# Minibinder design against an Algoriphagus DUF3892 protein

The target is a DUF3892 domain-containing protein from Algoriphagus, or possibly one domain of it. The binder is an 86-residue helical miniprotein.

Target sequence: MTRLRILCCKKFQDSEQKIEITQVGGVNARGEKWAISTKDAVHGIQNGDYEFYIVHEFQELEVLVSEDPEKHLFARGLGYLHNLLEDLPDCP

Starting binder: QSDSLVEQLVQMMERYRAKEKGLSEEEKEKFFKLMKENLMDYLWYMILSYGEDEVREMISKKEISEEARAIFEYVFKEVEEEMEQQ

In silico complex, binder last:
């Protein structure tokens, strides 16, 4: 299993509707850029291939897969109602 | 828009500066290590994305404190040195 920090994401928002995370990216332990679709990230977590985290206010937060039928990635912080992945900068 | 990563770096440096003021010397050392690791990840990603010169230019255009700029230069140099060892 590989543990990776997500530094950025790509987002889609149709008008004023819910923000959807479509891709996540970062740099691995070998100093190489990586980027994968949310679909592949979800499969990687569920297969035990990957573990993802973000750093929020100097604290590591695990990235989880939602339990609803539409699987999506999320990270929750104490005292926050929204998905903290939405606060990440856009990937170039 | 194109500098979303730059804004993240600026915000991290300014938040580090603000939080450091209330810390003991032991807490400052631990906090500095966390800040450095956090900044290095983003700087590494940005250098791979844009190149060293472009990243320096992006940061040079930002209004940040002298302390934050000193932190940036220190961490940037460390990233450059580590990249040369790859």
């Amino acid at each position: 299993m590989t543990r990776l920090r997500i530094l950025c994401c790509k987002k889609f928002q149709d008008s004023e509707q819910k923000i959807e995370i479509t891709q996540v990216g970062g740099v691995n332990a070998r100093g190489e850029k990586w980027a994968i679709s949310t679909k592949d990230a979800v499969h990687g977590i569920q297969n035990g291939d990957y573990e993802f985290y973000i750093v929020h206010e100097f604290q590591e937060l695990e990235v989880l897969v939602s339990e609803d039928p539409e699987k999506h990635l999320f990270a929750r912080g104490l005292g926050y109602l929204h998905n903290l992945l939405e606060d990440l900068p856009d990937c170039p | 828009q194109s500098d979303s990563l730059v804004e993240q770096l600026v915000q991290m440096m300014e938040r580090y500066r603000a939080k450091e003021k209330g810390l003991s010397e032991e807490e400052k050392e631990k906090f500095f290590k966390l800040m450095k690791e956090n900044l290095m990840d983003y700087l590494w990603y940005m250098i791979l994305s844009y190149g060293e010169d472009e990243v320096r230019e992006m940061i040079s255009k930002k209004e940040i404190s002298e302390e934050a700029r000193a932190i940036f230069e220190y961490v940037f140099k460390e990233v450059e040195e580590e990249m040369e060892q790859q």

The site spans the target's strand residues Arg5, Leu7, Val27, Gly31 and Lys33, a loop bearing Phe58, and the tail from Pro89 to Pro92. The binder meets it mainly with helix 2, supported by helix 1.

All structures and outcomes here come from a structural model and are plausible predictions, unverified by experiment. Each step edits the incumbent, the best design so far, and is compared with it.

## Step 1: Y42T and S49Y

With Y42T and S49Y, the design comes out far behind in the prediction. In the incumbent, binder Tyr42 lies against the target's Leu7 and Pro89 and hydrogen-bonds to the Leu7 backbone, while binder Ser49 hydrogen-bonds to target Lys33. The variant cannot be placed reliably, so its contacts offer no explanation.

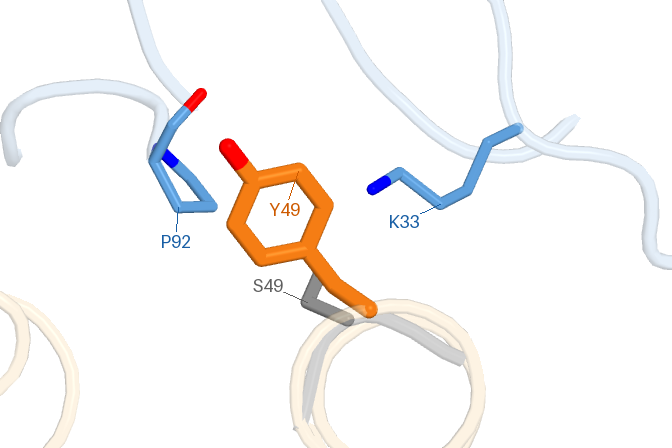
S49Y near target Lys33 and Pro92, with the variant laid onto the earlier pose, the old side chain gray, the new one orange and target residues blue. These views use one predicted model apiece and draw its polar contacts as dashes; the text goes by what most predictions agree on, which may be fewer bonds.

## Step 2: Y42L and Y50I

Computed binding drops sharply with Y42L and Y50I. Binder Leu42 still touches target Leu7 but loses the Pro89 contact and, lacking a hydroxyl, the hydrogen bond. Binder Ile50 does not hold target Pro92 as Tyr50 does. Aromatic rings stack well on proline, so loosening the target's tail at both positions may be the cost.

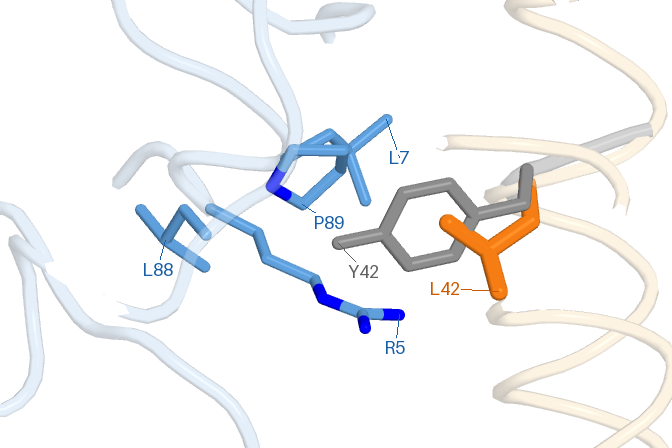
Y42L beside target Arg5, Leu7, Leu88 and Pro89.

## Step 3: Y42R and S49N

Y42R with S49N makes the modelled interface deteriorate badly. No dependable pose emerges to show what replaces the bonds to the target's Leu7 and Lys33. Binder Arg42 would bring a positive charge near target Arg5, a possible source of repulsion.

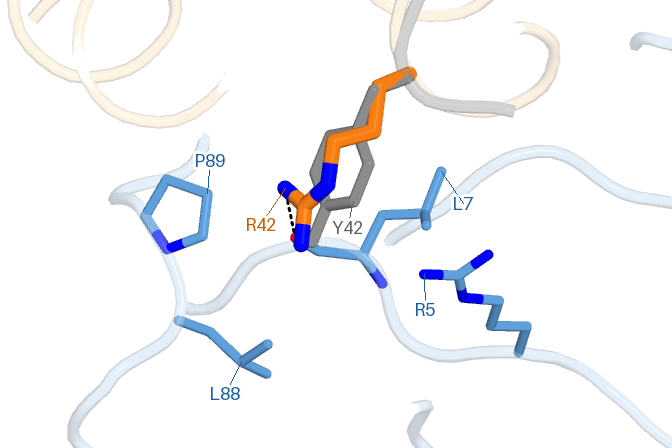
Y42R beside target Arg5, Leu7, Leu88 and Pro89.

## Step 4: Y42V and L48S

The pairing of Y42V and L48S falls far behind in the prediction. Binder Val42 only grazes the target's Arg5 and Leu7, and binder Ser4 loses hold of target Pro89 and Asp90. Binder Ser48 still meets target Lys33, but offers its hydrocarbon stem less nonpolar surface than leucine does. Either edit could be responsible.

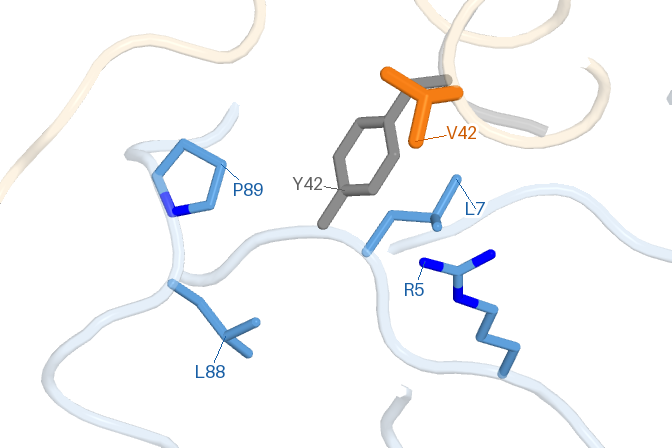
Y42V beside target Arg5, Leu7, Leu88 and Pro89.

## Step 5: F31M and L48G

Computed binding goes down with F31M and L48G. Binder Met31 keeps the old phenylalanine's contact with target Phe58, which binder Leu34 now joins. Binder Gly48 hardly reaches target Lys33, and binder Trp44 loses its hydrogen bond to the target's Gly31 backbone. Glycine, which removes packing and destabilizes helices, is the likelier cause.

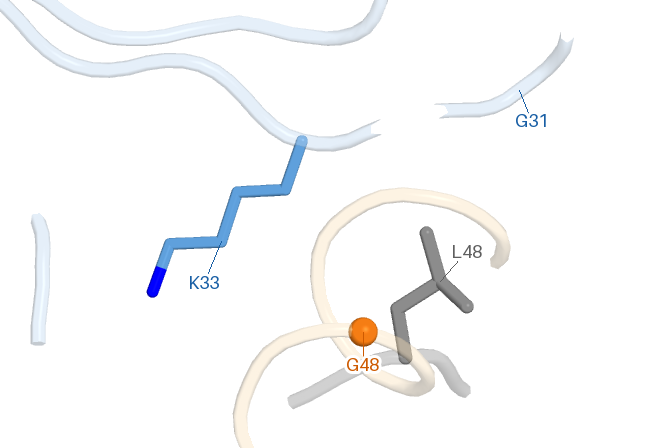
L48G beside target Gly31 and Lys33.

## Step 6: L34I and L48M

After L34I and L48M, the modelled interface is much worse. Binder Ile34 sits against target Phe58, which Leu34 only brushes, and binder Met48 keeps the contact with target Lys33. These contacts do not account for the loss. The incumbent is still the starting design.

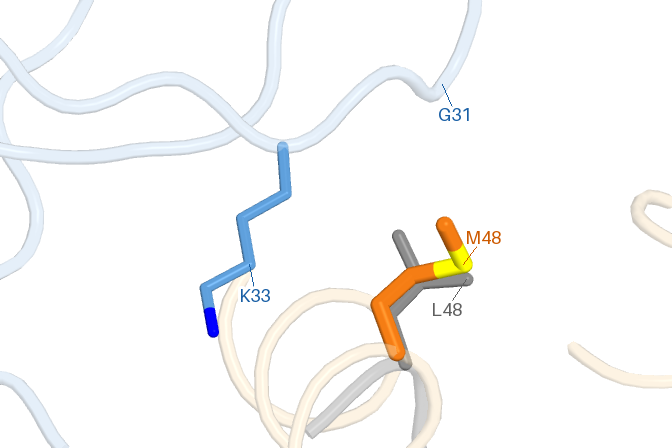
L48M beside target Gly31 and Lys33.

## Step 7: F31M and N38Y

F31M combined with N38Y comes out ahead in the prediction. Binder Asn38 offers only a hydrogen bond to target Arg5. Tyr38 bonds to Arg5 through its own backbone, lays its ring against the target's Arg5, Val55 and Phe58, and hydrogen-bonds to target Glu60.

Binder Met31 stays on target Phe58, joined by binder Met35, and binder Lys19 reaches target Glu57, although binder Tyr45 slips off target Val27. Tyrosine's ring and hydroxyl seem well suited to this partly nonpolar, partly charged patch, but the gain belongs to the pair. Both edits enter the incumbent.

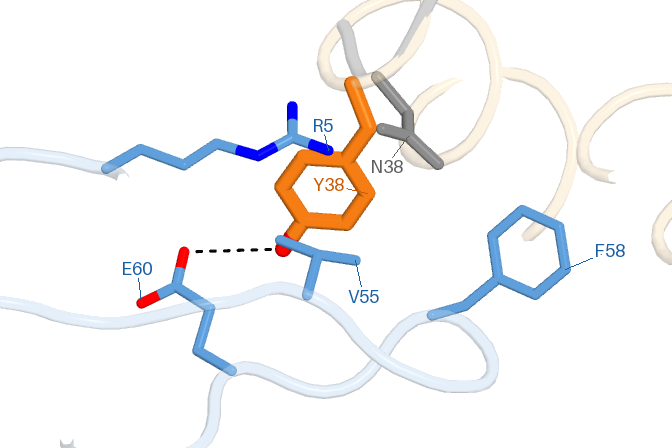
N38Y beside target Arg5, Val55, Phe58 and Glu60.

## Step 8: Q8H and W44T

Q8H and W44T lower computed binding. Binder His8 rests on target Pro89, as Gln8 does. Binder Trp44 covers the target's Val27 and Gly31 and hydrogen-bonds to the Gly31 backbone, whereas Thr44 scarcely reaches either. Binder Tyr38 also loses its bond to target Glu60. Glycine leaves backbone exposed for a broad ring to cover, so losing the indole probably matters most.

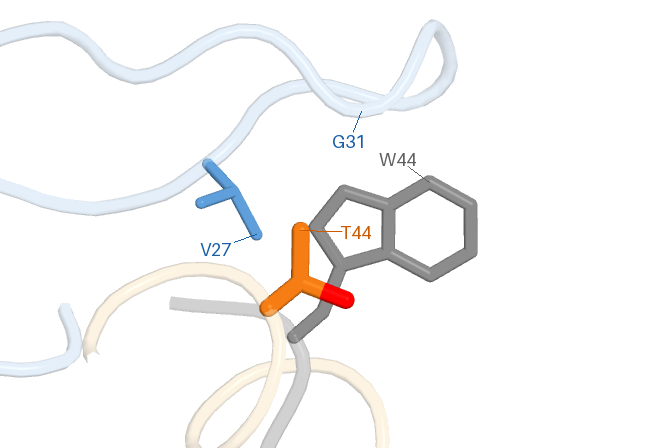
W44T beside target Val27 and Gly31.

## Step 9: Y16F and S49G

The modelled interface deteriorates severely under Y16F and S49G. Binder Phe16 keeps the tyrosine's contact with target Phe58, but binder Gly49 gives up the hydrogen bond to target Lys33. Binder Met12 replaces Met31 on target Phe58, and binder Ser4 and Tyr42 lose their bonds to the target backbone. These scattered changes suggest a shifted fit, perhaps from glycine loosening helix 2.

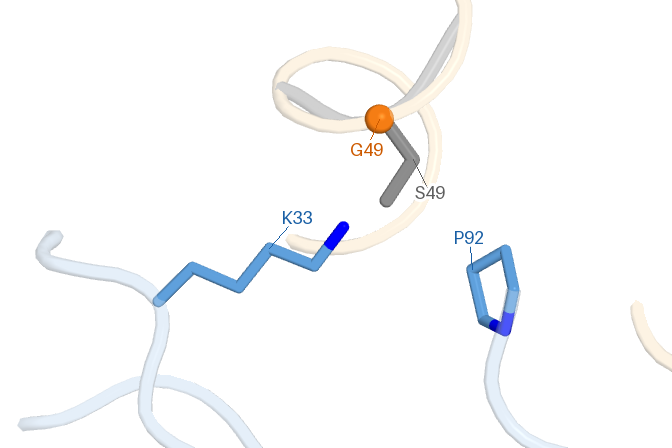
S49G beside target Lys33 and Pro92.

## Step 10: K19R and S49N

With K19R and S49N, computed binding is essentially unchanged, and neither edit is kept. Binder Arg19 preserves the lysine's salt bridge to target Glu57 but not its packing there or on Phe58. Binder Asn49 keeps the bond to target Lys33 and adds contact with Pro92, while binder Tyr45 regains target Val27. Asparagine appears tolerable here, which points toward Y42R as the trouble in step 3.

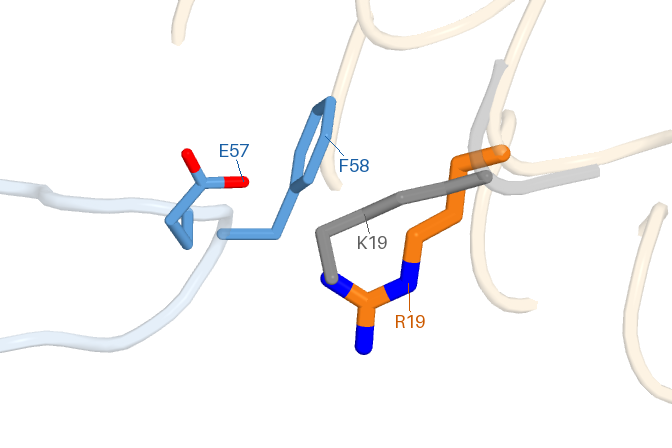
K19R beside target Glu57 and Phe58.

## Step 11: R15L and Y42N

The modelled interface improves with R15L and Y42N. Binder Leu15 trades the arginine's salt bridge to target Glu57 for packing against Glu57 and Phe58. Binder Met12 also reaches target Phe58, and binder Tyr38 settles against target Glu60. Binder Asn42 gives up the tyrosine's packing and its bond to the target's Leu7 backbone, and hydrogen-bonds to target Arg5 instead.

Binder Ser4 lets go of the target's tail, binder Lys19 loses its salt bridge, and binder Glu37 sits near the like charge of target Glu60. Better burial of Phe58 and a polar partner for Arg5 may outweigh these costs, though their shares cannot be separated. Both edits carry forward.

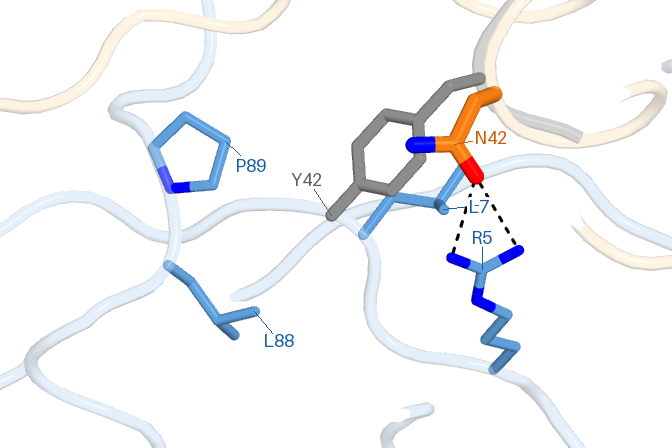
Y42N beside target Arg5, Leu7, Leu88 and Pro89.

## Step 12: Y16V and D41Q

Y16V and D41Q finish about level in the prediction, so the incumbent stays. Binder Val16 still touches target Phe58, where binder Leu39 replaces Met31. Binder Asp41, initially salt-bridged to target Arg5, by now rests on target Val27; Gln41 hydrogen-bonds to Arg5. Binder Lys19 gains a bond to the target's Glu57 backbone, and binder Glu37 moves clear of target Glu60. Neither the tyrosine ring nor the acidic charge seems essential.

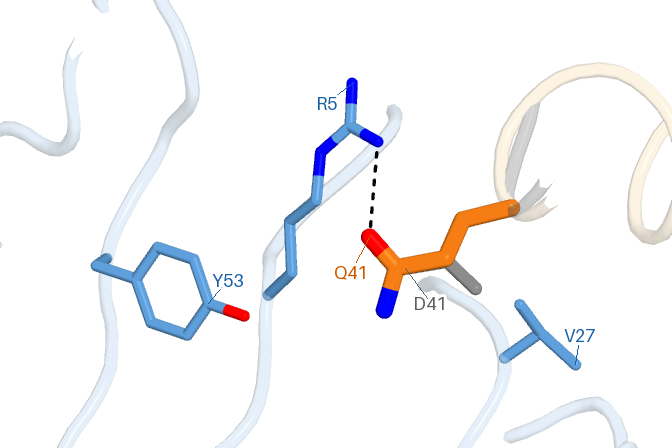
D41Q beside target Arg5, Val27 and Tyr53.

## Step 13: D41K and L48R

Computed binding falls steeply with D41K and L48R. The incumbent's Asp41 and Leu48 lie against the target's Val27 and Lys33 respectively, but the variant finds no trustworthy pose. New positive charges near target Arg5 and Lys33 make repulsion a reasonable guess.

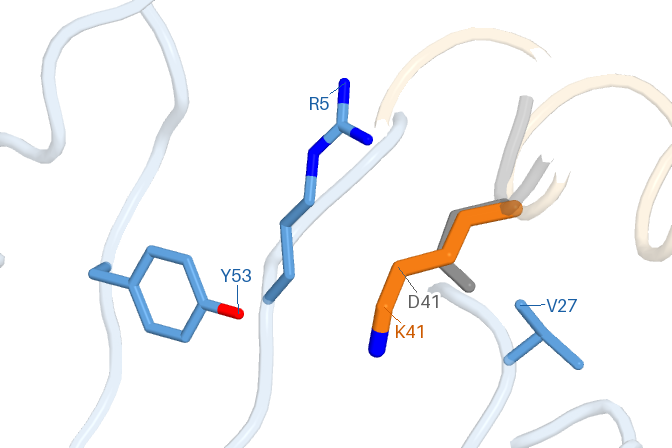
D41K near target Arg5, Val27 and Tyr53, with the variant laid onto the earlier pose.

## Step 14: D3S and M35Q

D3S and M35Q leave the modelled interface about as good as before and are not retained. Binder position 3, in a loop, only skims the target's Asp87, Pro89 and Asp90 with either side chain. Binder Gln35 touches target Phe58 as methionine does, perhaps through its similar unbranched stem. Again binder Leu39 replaces Met31 there, and the like-charge approach to target Glu60 disappears.

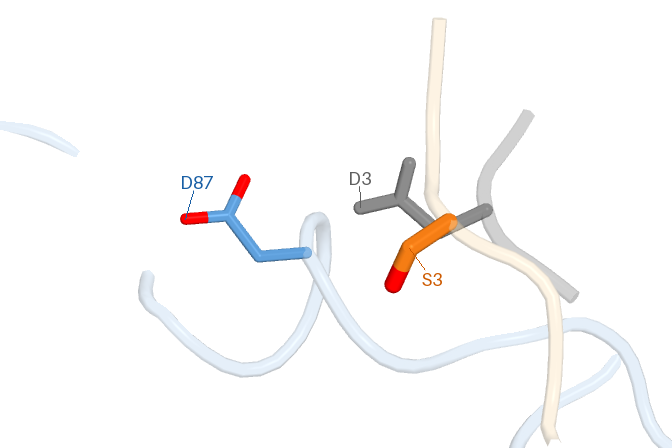
D3S beside target Asp87.

## Step 15: Q8F and M12K

The variant with Q8F and M12K trails far behind in the prediction, with no settled pose. In the incumbent, binder Gln8 lies on target Pro89 and binder Met12 on target Phe58. A bulky ring might crowd the first contact, and a charge might be costly to bury at the second, but neither idea can be checked.

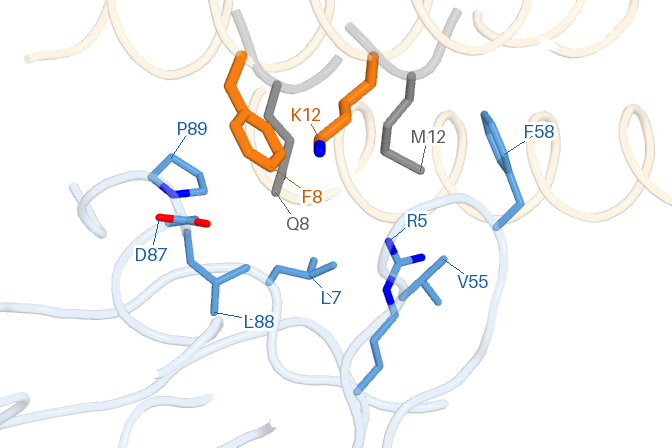
Q8F and M12K near target Arg5, Leu7, Val55, Phe58, Asp87, Leu88 and Pro89.

## Step 16: M31I and N42F

M31I and N42F bring a large fall in computed binding. Binder Ile31 stays on target Phe58. Binder Phe42 recovers packing on the target's Leu7 and Pro89 but cannot replace the asparagine's hydrogen bond to Arg5. Binder Tyr38 shifts its packing from target Glu60 to Arg5, and binder Ser4 and Lys19 regain target contacts. Packing alone may not suffice at position 42, although the branched isoleucine could also be at fault.

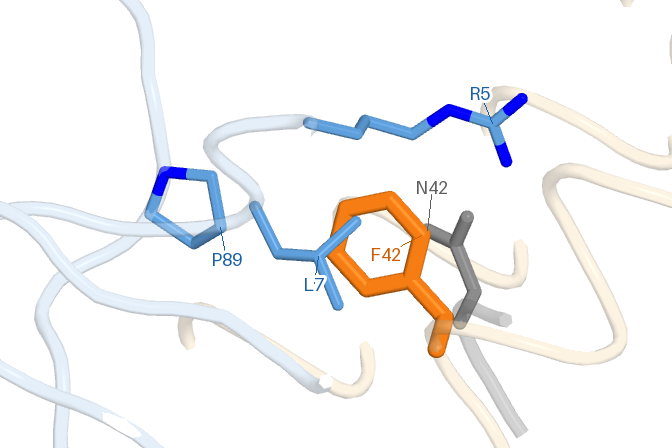
N42F beside target Arg5, Leu7 and Pro89.

## Step 17: S2P and L48F

With S2P and L48F, the modelled interface deteriorates greatly. Binder position 2 remains at the fringe of the target's tail. Binder Phe48 keeps the leucine's contact with target Lys33 and adds Gly31, while binder Gln8 gains a bond to the target's Leu7 backbone. The added contacts leave the loss unexplained.

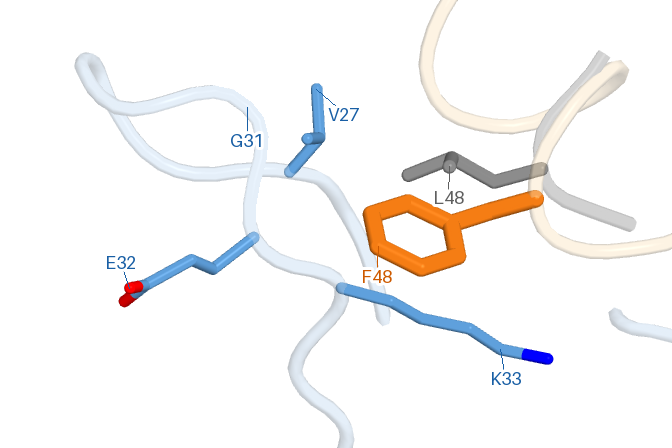
L48F beside target Val27, Gly31, Glu32 and Lys33.

## The final design

The best design is the incumbent from step 11, carrying R15L, F31M, N38Y and Y42N. It comes out far ahead of the start in the prediction, with a confidently modelled interface.

Final binder: QSDSLVEQLVQMMELYRAKEKGLSEEEKEKMFKLMKEYLMDNLWYMILSYGEDEVREMISKKEISEEARAIFEYVFKEVEEEMEQQ

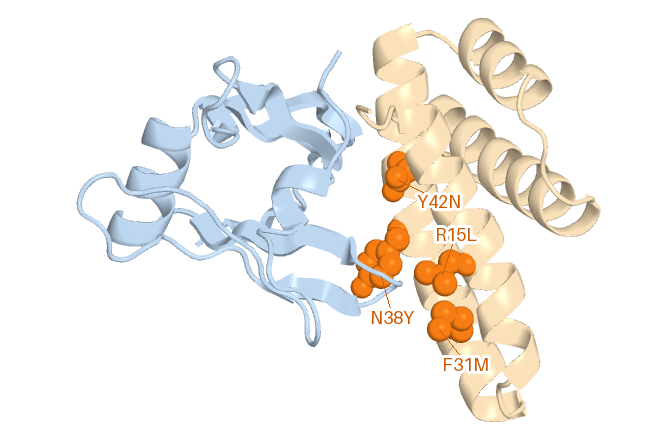
The final complex, with the target pale blue, the binder pale orange and the side chains that differ from the start as orange spheres.

## What the predictions favor

Around target Phe58, the predictions favor a largely nonpolar cluster: binder Met12, Leu15, Tyr16, Met31 and Met35, with some latitude at 16 and 35. Binder Tyr38 extends it to target Val55 and offers a hydrogen bond to Glu60.

At binder position 42, they favor a neutral hydrogen-bonding side chain that reaches its partner: asparagine for target Arg5 or, earlier, tyrosine for the Leu7 backbone. Variants with threonine, valine, leucine, phenylalanine or arginine there all fare badly.

Further along helix 2, they favor keeping the binder's aromatics: Trp44 over target Gly31, Tyr50 on target Pro92, and the never-edited Tyr45 spanning target Leu7, Cys8, Gly26, Val27, Lys33 and Pro92. Target Lys33 is best served by leucine at binder position 48, where every replacement accompanies a loss, and a small hydrogen-bond acceptor such as serine or asparagine at 49.

Because all edits come in pairs, these preferences are inferences. With that caveat, the predictions argue against glycine in helix 2, against lysine within the cluster around target Phe58, and against positive charges facing target Arg5 or Lys33.